Redesigning a minibinder against LptB

The target is the lipopolysaccharide export system ATP-binding protein LptB.

Target sequence: MATLTAKNLAKAYKGRRVVEDVSLTVNSGEIVGLLGPNGAGKTTTFYMVVGIVPRDAGNIIIDDEDISLLPLHARARRGIGYLPQEASIFRRLSVFDNLMAVLQIRDDLTAEQREDRANELMEEFHIEHLRDSMGQALSGGERRRVEIARALAANPKFILLDEPFAGVDPISVIDIKRIIEHLRDSGSAC

Starting binder sequence: QKKLKKRLKEIFDKYPFAFYNGFPPFELSELLKLLEKSGSNSEDLLEDIEEQAEKYHKKYKKIFEQ

Predicted starting complex, target first:
Amino acid sequence: MATLTAKNLAKAYKGRRVVEDVSLTVNSGEIVGLLGPNGAGKTTTFYMVVGIVPRDAGNIIIDDEDISLLPLHARARRGIGYLPQEASIFRRLSVFDNLMAVLQIRDDLTAEQREDRANELMEEFHIEHLRDSMGQALSGGERRRVEIARALAANPKFILLDEPFAGVDPISVIDIKRIIEHLRDSGSAC
Amino acid sequence: QKKLKKRLKEIFDKYPFAFYNGFPPFELSELLKLLEKSGSNSEDLLEDIEEQAEKYHKKYKKIFEQ
């Protein structure tokens, strides 16, 4: 089990304190999304943890390593996955190629292992029938399944979802939640 | 290809806030590699990359300049 800890985070914009002293802990296998009433403090805290917004104070730690000064891509290599709210699928790539785009950057996998992982993710998210479909042809629910599967392709220890179900049909929301819970319960680091 | 690299760099320069934080999850060299592997689809992929970069640039610029 790995732990992501934010301690005493603070951020101000032009002298206006948006986040004053916020601490949080996330264990591996937990899914962290921005839920509840919108507030600049919660969103800004989320962005500071993932590395989108630089902090003014505090520390962000994975287990015993302080990652506060690392940029987003370096934090991703330490196990933080991030899914933006906006559609991020490559519209002109197939579902398979969208997954392979992320898998190509994994140095720990061979070409064969990358393809095997893409196939596994398509099965887990019930999108194998869409393998050769272009991203632009997908429904909102299908697109989100592919985007979440793609975020998992990076093999994150923690995955942070920015309003992951905005604009997704209710049936797809239920199914995607079940898939994520199954993957979490099976001991996947997500 | 030198033309793909130049065009991709122009997108990075035009939309710096999309890439300020590592345009998830790709660095410039990784996107270039993806474009080179795309062959005949590279022009379509470049258009898609630019559309996403513009969207993220607007979002993150607003957040950063608050």

Every structure and every effect on binding described here is computed, not measured.

What happens when the starting binder takes the mutations Lys37 to Arg and Lys59 to Leu? Prediction: affinity stays about the same. Neither design settles into a reliable position on the target, so there are no contacts to interpret. The starting design remains the parent, the one to beat.

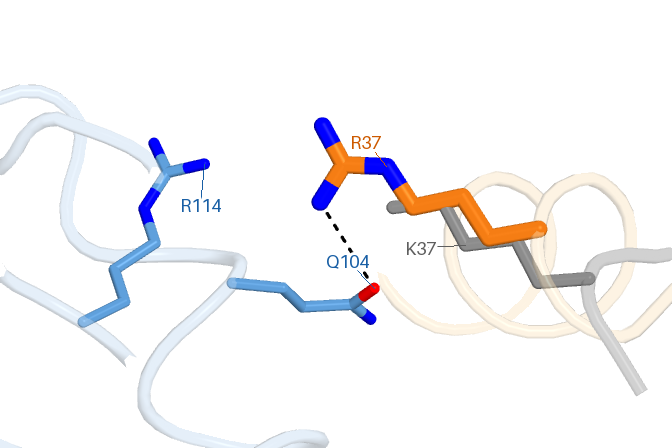
Binder Lys37 to Arg with target Gln104 and Arg114, showing the old side chain in gray, the new one in orange and target residues in blue. Only one of the repeated predictions is pictured each time, with dashes for its possible hydrogen bonds; the description keeps to bonds found in a majority of the models.

How about Glu30 to Lys and Gln52 to Ser, in the binder's third and fourth helices? Prediction: affinity falls. This candidate reverses a charge and shortens a polar side chain, but with its placement uncertain, the structure cannot explain the loss. The parent stays.

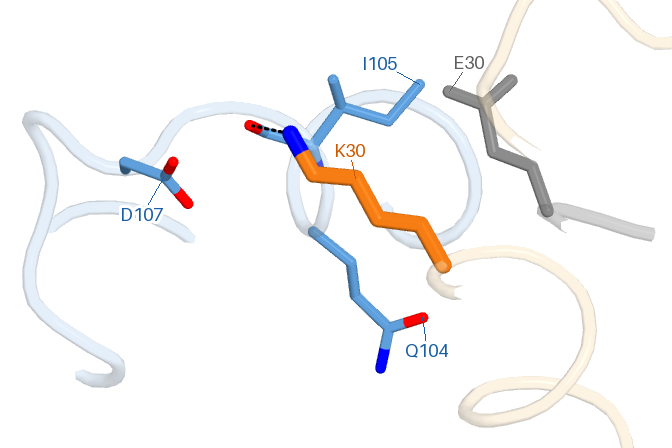
Binder Glu30 to Lys with target Gln104, Ile105 and Asp107.

What do Asn21 to Asp, Leu45 to Ile and Gln66 to Asn do together? Prediction: these binder mutations lower affinity and are dropped. There is still no dependable model of the complex to say why.

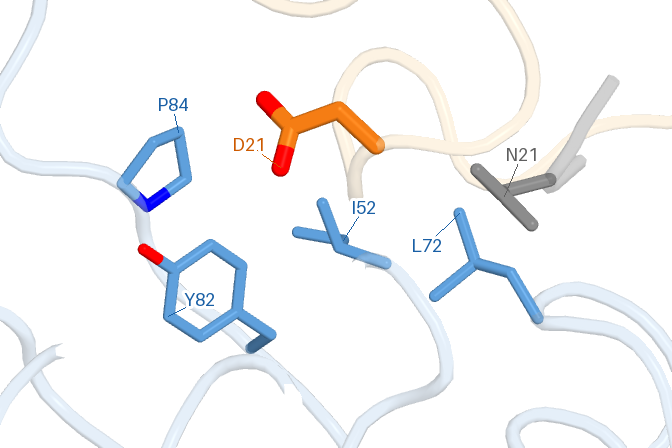
Binder Asn21 to Asp with target Ile52, Leu72, Tyr82 and Pro84, the old binder superimposed on the new pose.

What if binder Asn21 goes to Gln, alongside Glu47 to Leu? Prediction: affinity hardly moves. Where the binder sits remains unresolved, and the parent is kept.

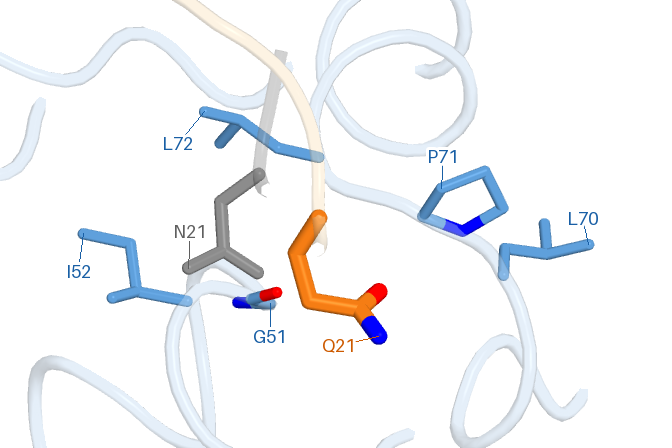
Binder Asn21 to Gln with target Gly51, Ile52, Pro71 and Leu72.

What comes of Phe19 to Gln and Phe64 to Asn, in the binder's second and fourth helices? Prediction: affinity rises, and this candidate becomes the parent. A credible binding position now emerges. Binder Asn64 hydrogen-bonds to the backbone of target Ile52, while binder Gln19 makes no lasting contact. An amide can pair with an exposed loop backbone as a phenyl ring cannot, which may help, though either mutation could be responsible.

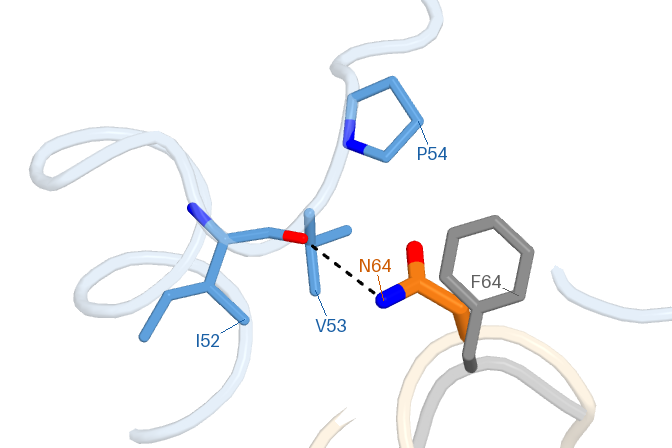
Binder Phe64 to Asn with target Ile52, Val53 and Pro54.

How does this parent respond to Asn21 to Gln with Asp44 to Asn? Prediction: affinity goes up, and both mutations carry forward. Binder Asn21 only grazed target Leu72. The longer Gln packs on target Ile52 and hydrogen-bonds to its backbone, while its own backbone pairs with that of Leu72. Binder position 44 rests on target Arg92 before and after, and binder Asn41 gains contact with target Leu93. The extra reach at 21 plausibly helps, but Gln21 brought no gain in the earlier candidate, so context seems to matter.

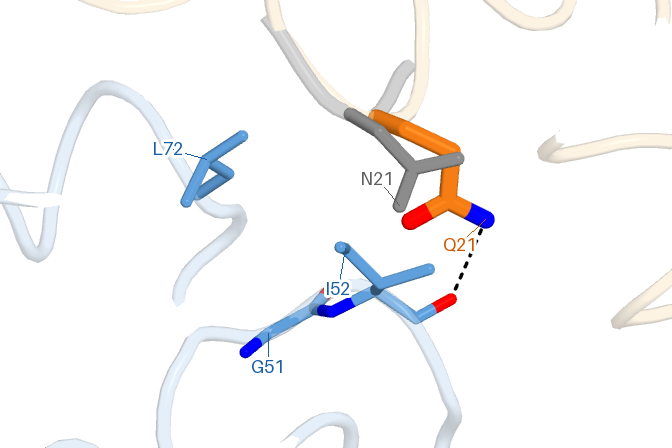
Binder Asn21 to Gln with target Gly51, Ile52 and Leu72.

What about Gln21 to Asp, Asp48 to Gly and Ile63 to Ser in the binder? Prediction: affinity falls sharply, and the parent stands. The candidate no longer docks convincingly. In the parent, binder Gln21 holds target Ile52, and binder Ile63 packs on target Tyr47 and Ile52. Binder Asp48 lies against target Phe90, Arg91 and Arg92, hydrogen-bonds to the arginines' backbone and forms a salt bridge with Arg92. Shrinking all these side chains probably strips away key anchors, though the blame cannot be divided.

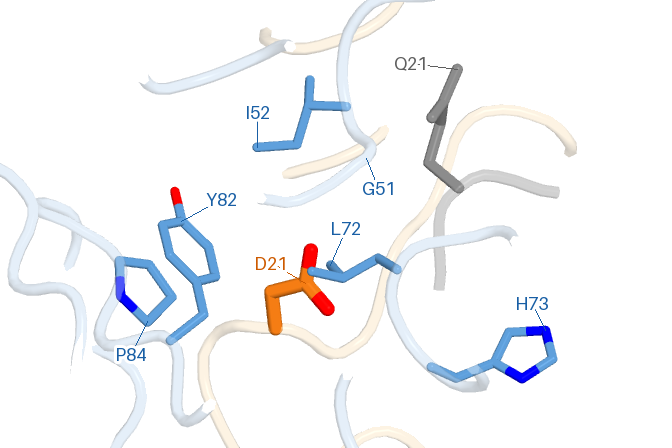
Binder Gln21 to Asp with target Ile52, Leu72 and His73, the candidate superimposed on the parent's pose.

Where do the binder mutations Tyr20 to Phe, Asn44 to Glu and Lys59 to Arg lead? Prediction: affinity declines, so none is kept. Binder position 20 trades a faint touch on target Pro71 for equally faint ones on Leu72 and His73. Binder Glu44 adds a salt bridge to target Arg92. Binder Arg59 keeps the lysine's salt bridges to target Glu86 and Asp162 and adds a hydrogen bond to Tyr47. However, binder Glu47 loses Arg92, and binder Asn41 loses target Leu93. The new glutamate may simply displace an existing partner of Arg92.

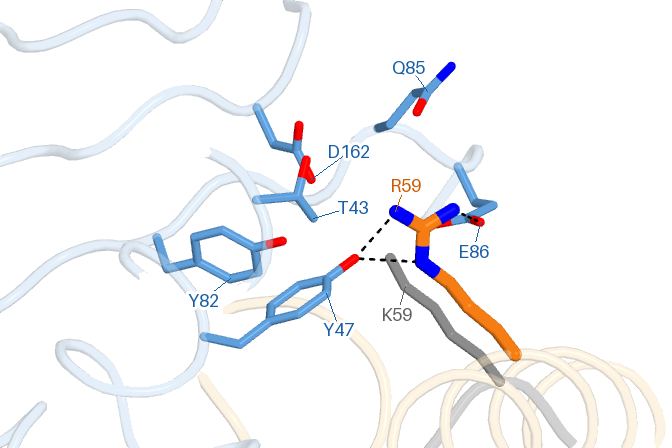
Binder Lys59 to Arg with target Tyr47, Glu86 and Asp162.

And if binder Lys59 to Arg is paired with Asn41 to Lys? Prediction: affinity falls, leaving the parent in place. Binder Arg59 again adds a hydrogen bond to target Tyr47. At binder position 41, a salt bridge to target Asp97 replaces a hydrogen bond to it, and the packing on target Leu93 disappears. Binder Asn64 also lets go of the target's Ile52 backbone. These losses may outweigh the additions.

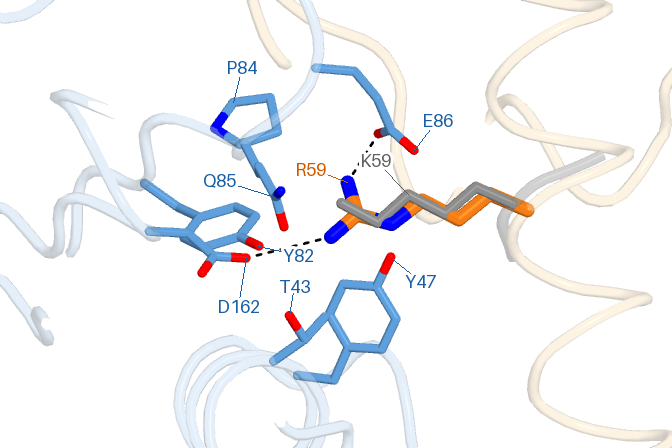
Binder Lys59 to Arg with target Tyr47, Gln85, Glu86 and Asp162.

What is the effect of binder Tyr20 to Lys with Glu27 to Ser? Prediction: affinity rises, giving a new parent. Binder Lys20 makes no persistent contact where Tyr brushed target Pro71. Binder Ser27, in a loop, still packs on target His73 but gives up the glutamate's salt bridge to Arg77. Elsewhere, binder Lys59 gains packing on target Tyr47, and binder Asn41 slips off target Leu93. The contacts do not readily explain the gain.

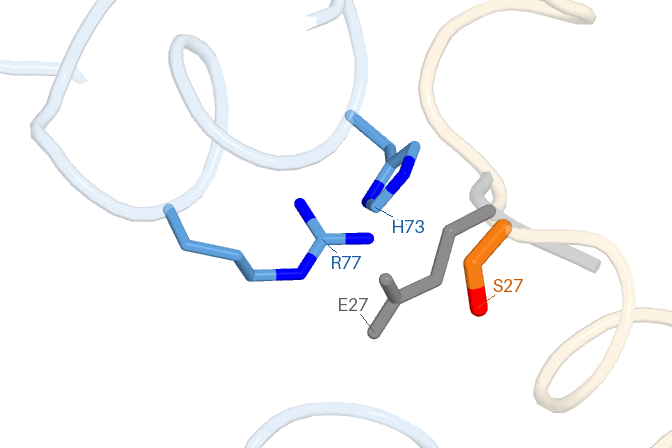
Binder Glu27 to Ser with target His73 and Arg77.

How do Asp48 to Ser, Glu54 to Lys and Lys59 to Arg fare in the binder's fourth helix? Prediction: affinity falls steeply, and the candidate is set aside. Its position on the target becomes uncertain. Binder Glu54 had no stable contact to lose, and Arg59 has been compatible with docking before. That makes the loss of Asp48 the likeliest cause, since Ser lacks its charge and reach toward target Arg91 and Arg92. Both candidates that replace Asp48 lose their placement, although neither changes it alone.

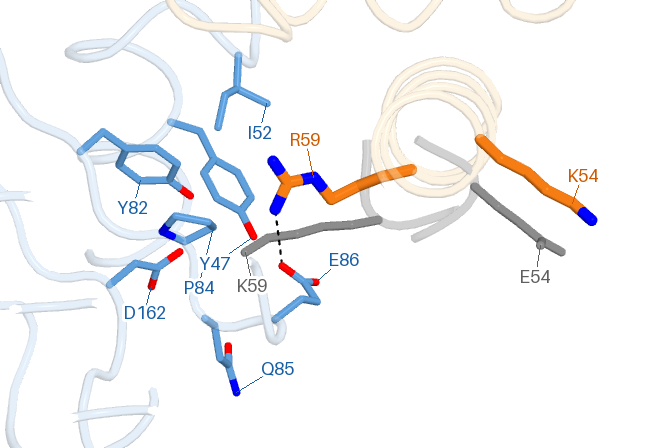
Binder Lys59 to Arg and Glu54 to Lys with target Tyr47, Gln85, Glu86 and Asp162.

What follows from the binder mutations Pro25 to Phe, Glu30 to Asp and Lys59 to Arg? Prediction: affinity climbs, and this candidate takes over as parent. Binder Pro25 made a backbone hydrogen bond to target Arg77, whereas Phe25 packs on target Val102, Ala151 and Ala154, a nonpolar patch suited to an aromatic ring. Binder Asp30 keeps the salt bridge to Arg77 but no longer touches target Ile105. Binder Arg59 retains its salt bridges and hydrogen-bonds to target Tyr47 and Gln85 instead of Tyr82.

Nearby contacts shift too: binder Phe23 leaves target Phe90 and pairs backbones with target His73. Since Arg59 also appears in candidates that lose ground, Phe25 is the more plausible source of the gain, though it is not tested alone.

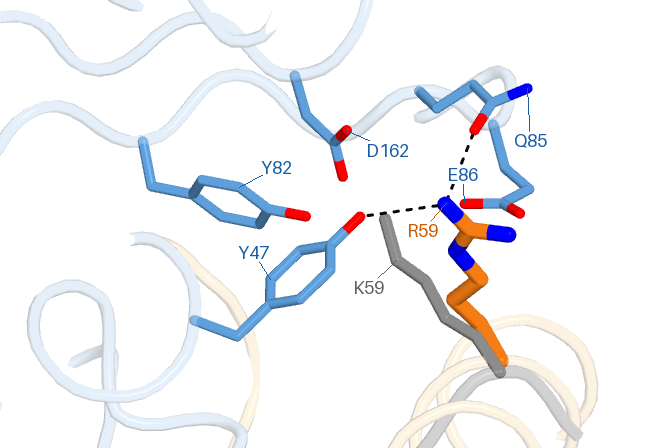
Binder Lys59 to Arg with target Tyr47, Tyr82, Gln85, Glu86 and Asp162.

What do binder Lys33 to Phe, Glu50 to Gly and Tyr60 to Phe change? Prediction: affinity is essentially level, and the parent stays. Binder Phe33 makes a new contact with target Gln104, and position 50 remains off the interface. Binder Phe60 keeps the packing on target Ile52 and adds Leu72, while binder Gln21 shifts from target Ile52 to Gly51 and Leu72. Gains and losses may cancel, and glycine could also loosen the helix.

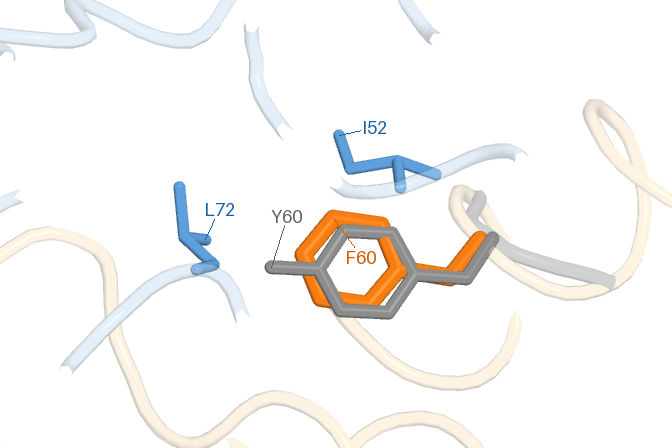
Binder Tyr60 to Phe with target Ile52 and Leu72.

What happens with binder Lys55 to Ile and Tyr56 to Met? Prediction: there is little change in affinity, so neither is adopted. Binder Ile55 still packs on target Glu86 but lacks the lysine's hydrogen bond to the Ala87 backbone. Binder Met56 loses the tyrosine's contact with target Pro84. Binder Gln52 trades a hydrogen bond to the target's Ile89 backbone for packing on Phe90. The lost contacts appear to contribute little.

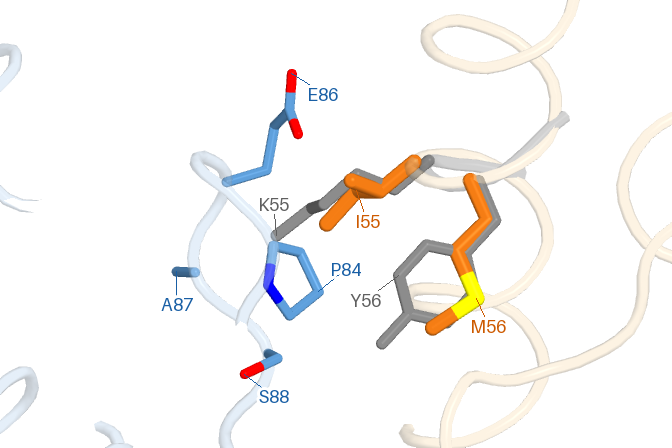
Binder Lys55 to Ile and Tyr56 to Met with target Pro84, Glu86, Ala87 and Ser88.

How about binder Asn41 to Lys with Ser42 to Ala? Prediction: affinity holds about steady, and the parent is retained. In this parent, Asn41 only skims target Arg92 and Leu93, and neither Lys41 nor either residue at 42 keeps up a contact. Binder Gln52 gains target Phe90 and loses the Ala87 backbone. Position 41 now has little to lose, which may be why Lys is tolerated here.

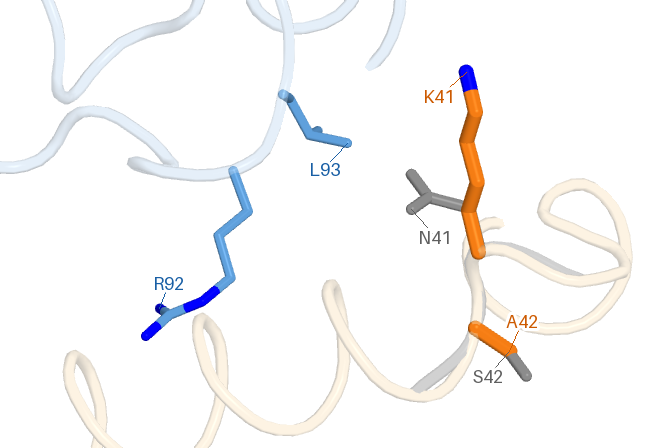
Binder Asn41 to Lys and Ser42 to Ala with target Arg92 and Leu93.

The best design overall is the parent formed by Pro25 to Phe, Glu30 to Asp and Lys59 to Arg. It also inherits Gln19, Lys20, Gln21, Ser27, Asn44 and Asn64. Its interface is modelled with confidence, and its predicted affinity is far above that of the start.

Final binder sequence: QKKLKKRLKEIFDKYPFAQKQGFPFFSLSDLLKLLEKSGSNSENLLEDIEEQAEKYHKRYKKINEQ

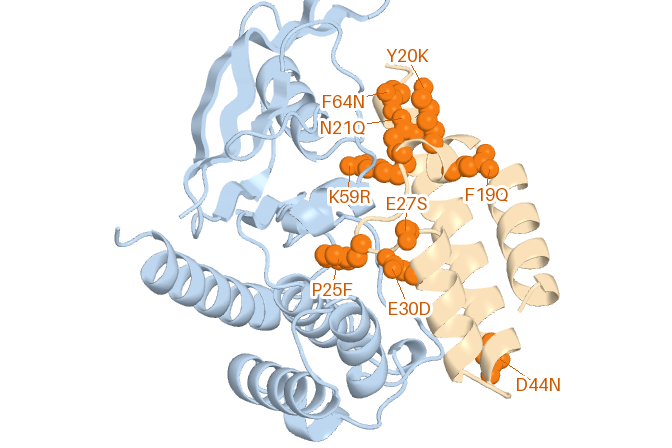
The final complex, with the target in pale blue, the binder in pale orange and side chains that differ from the start as orange spheres.

So what does LptB want from a binder? The predictions favor an acidic anchor at binder position 48, where Asp grips the target's Phe90 to Arg92 loop, supported by binder Glu47 and Glu51. They favor a positive side chain at binder 59, facing target Glu86 and Asp162, with no clear preference between Lys and Arg, and an acid at binder 30, facing target Arg77.

The favored nonpolar contacts come from binder Phe25 and Phe26, which cover the target patch around Val102, from binder Leu45 on target Phe90 and Leu93, and from binder Ile63 on target Tyr47 and Ile52. Amides at binder 21 and 64 suit the exposed backbone of target Ile52, and binder Gln52 does similar work at target Ala87 and Ile89.

The predictions argue against shrinking binder Asp48 and, more tentatively, against Asp at 21, Ser at 63 or crowding target Arg92 with Glu at 44. Because every candidate combines mutations, these lessons about single positions remain inferences.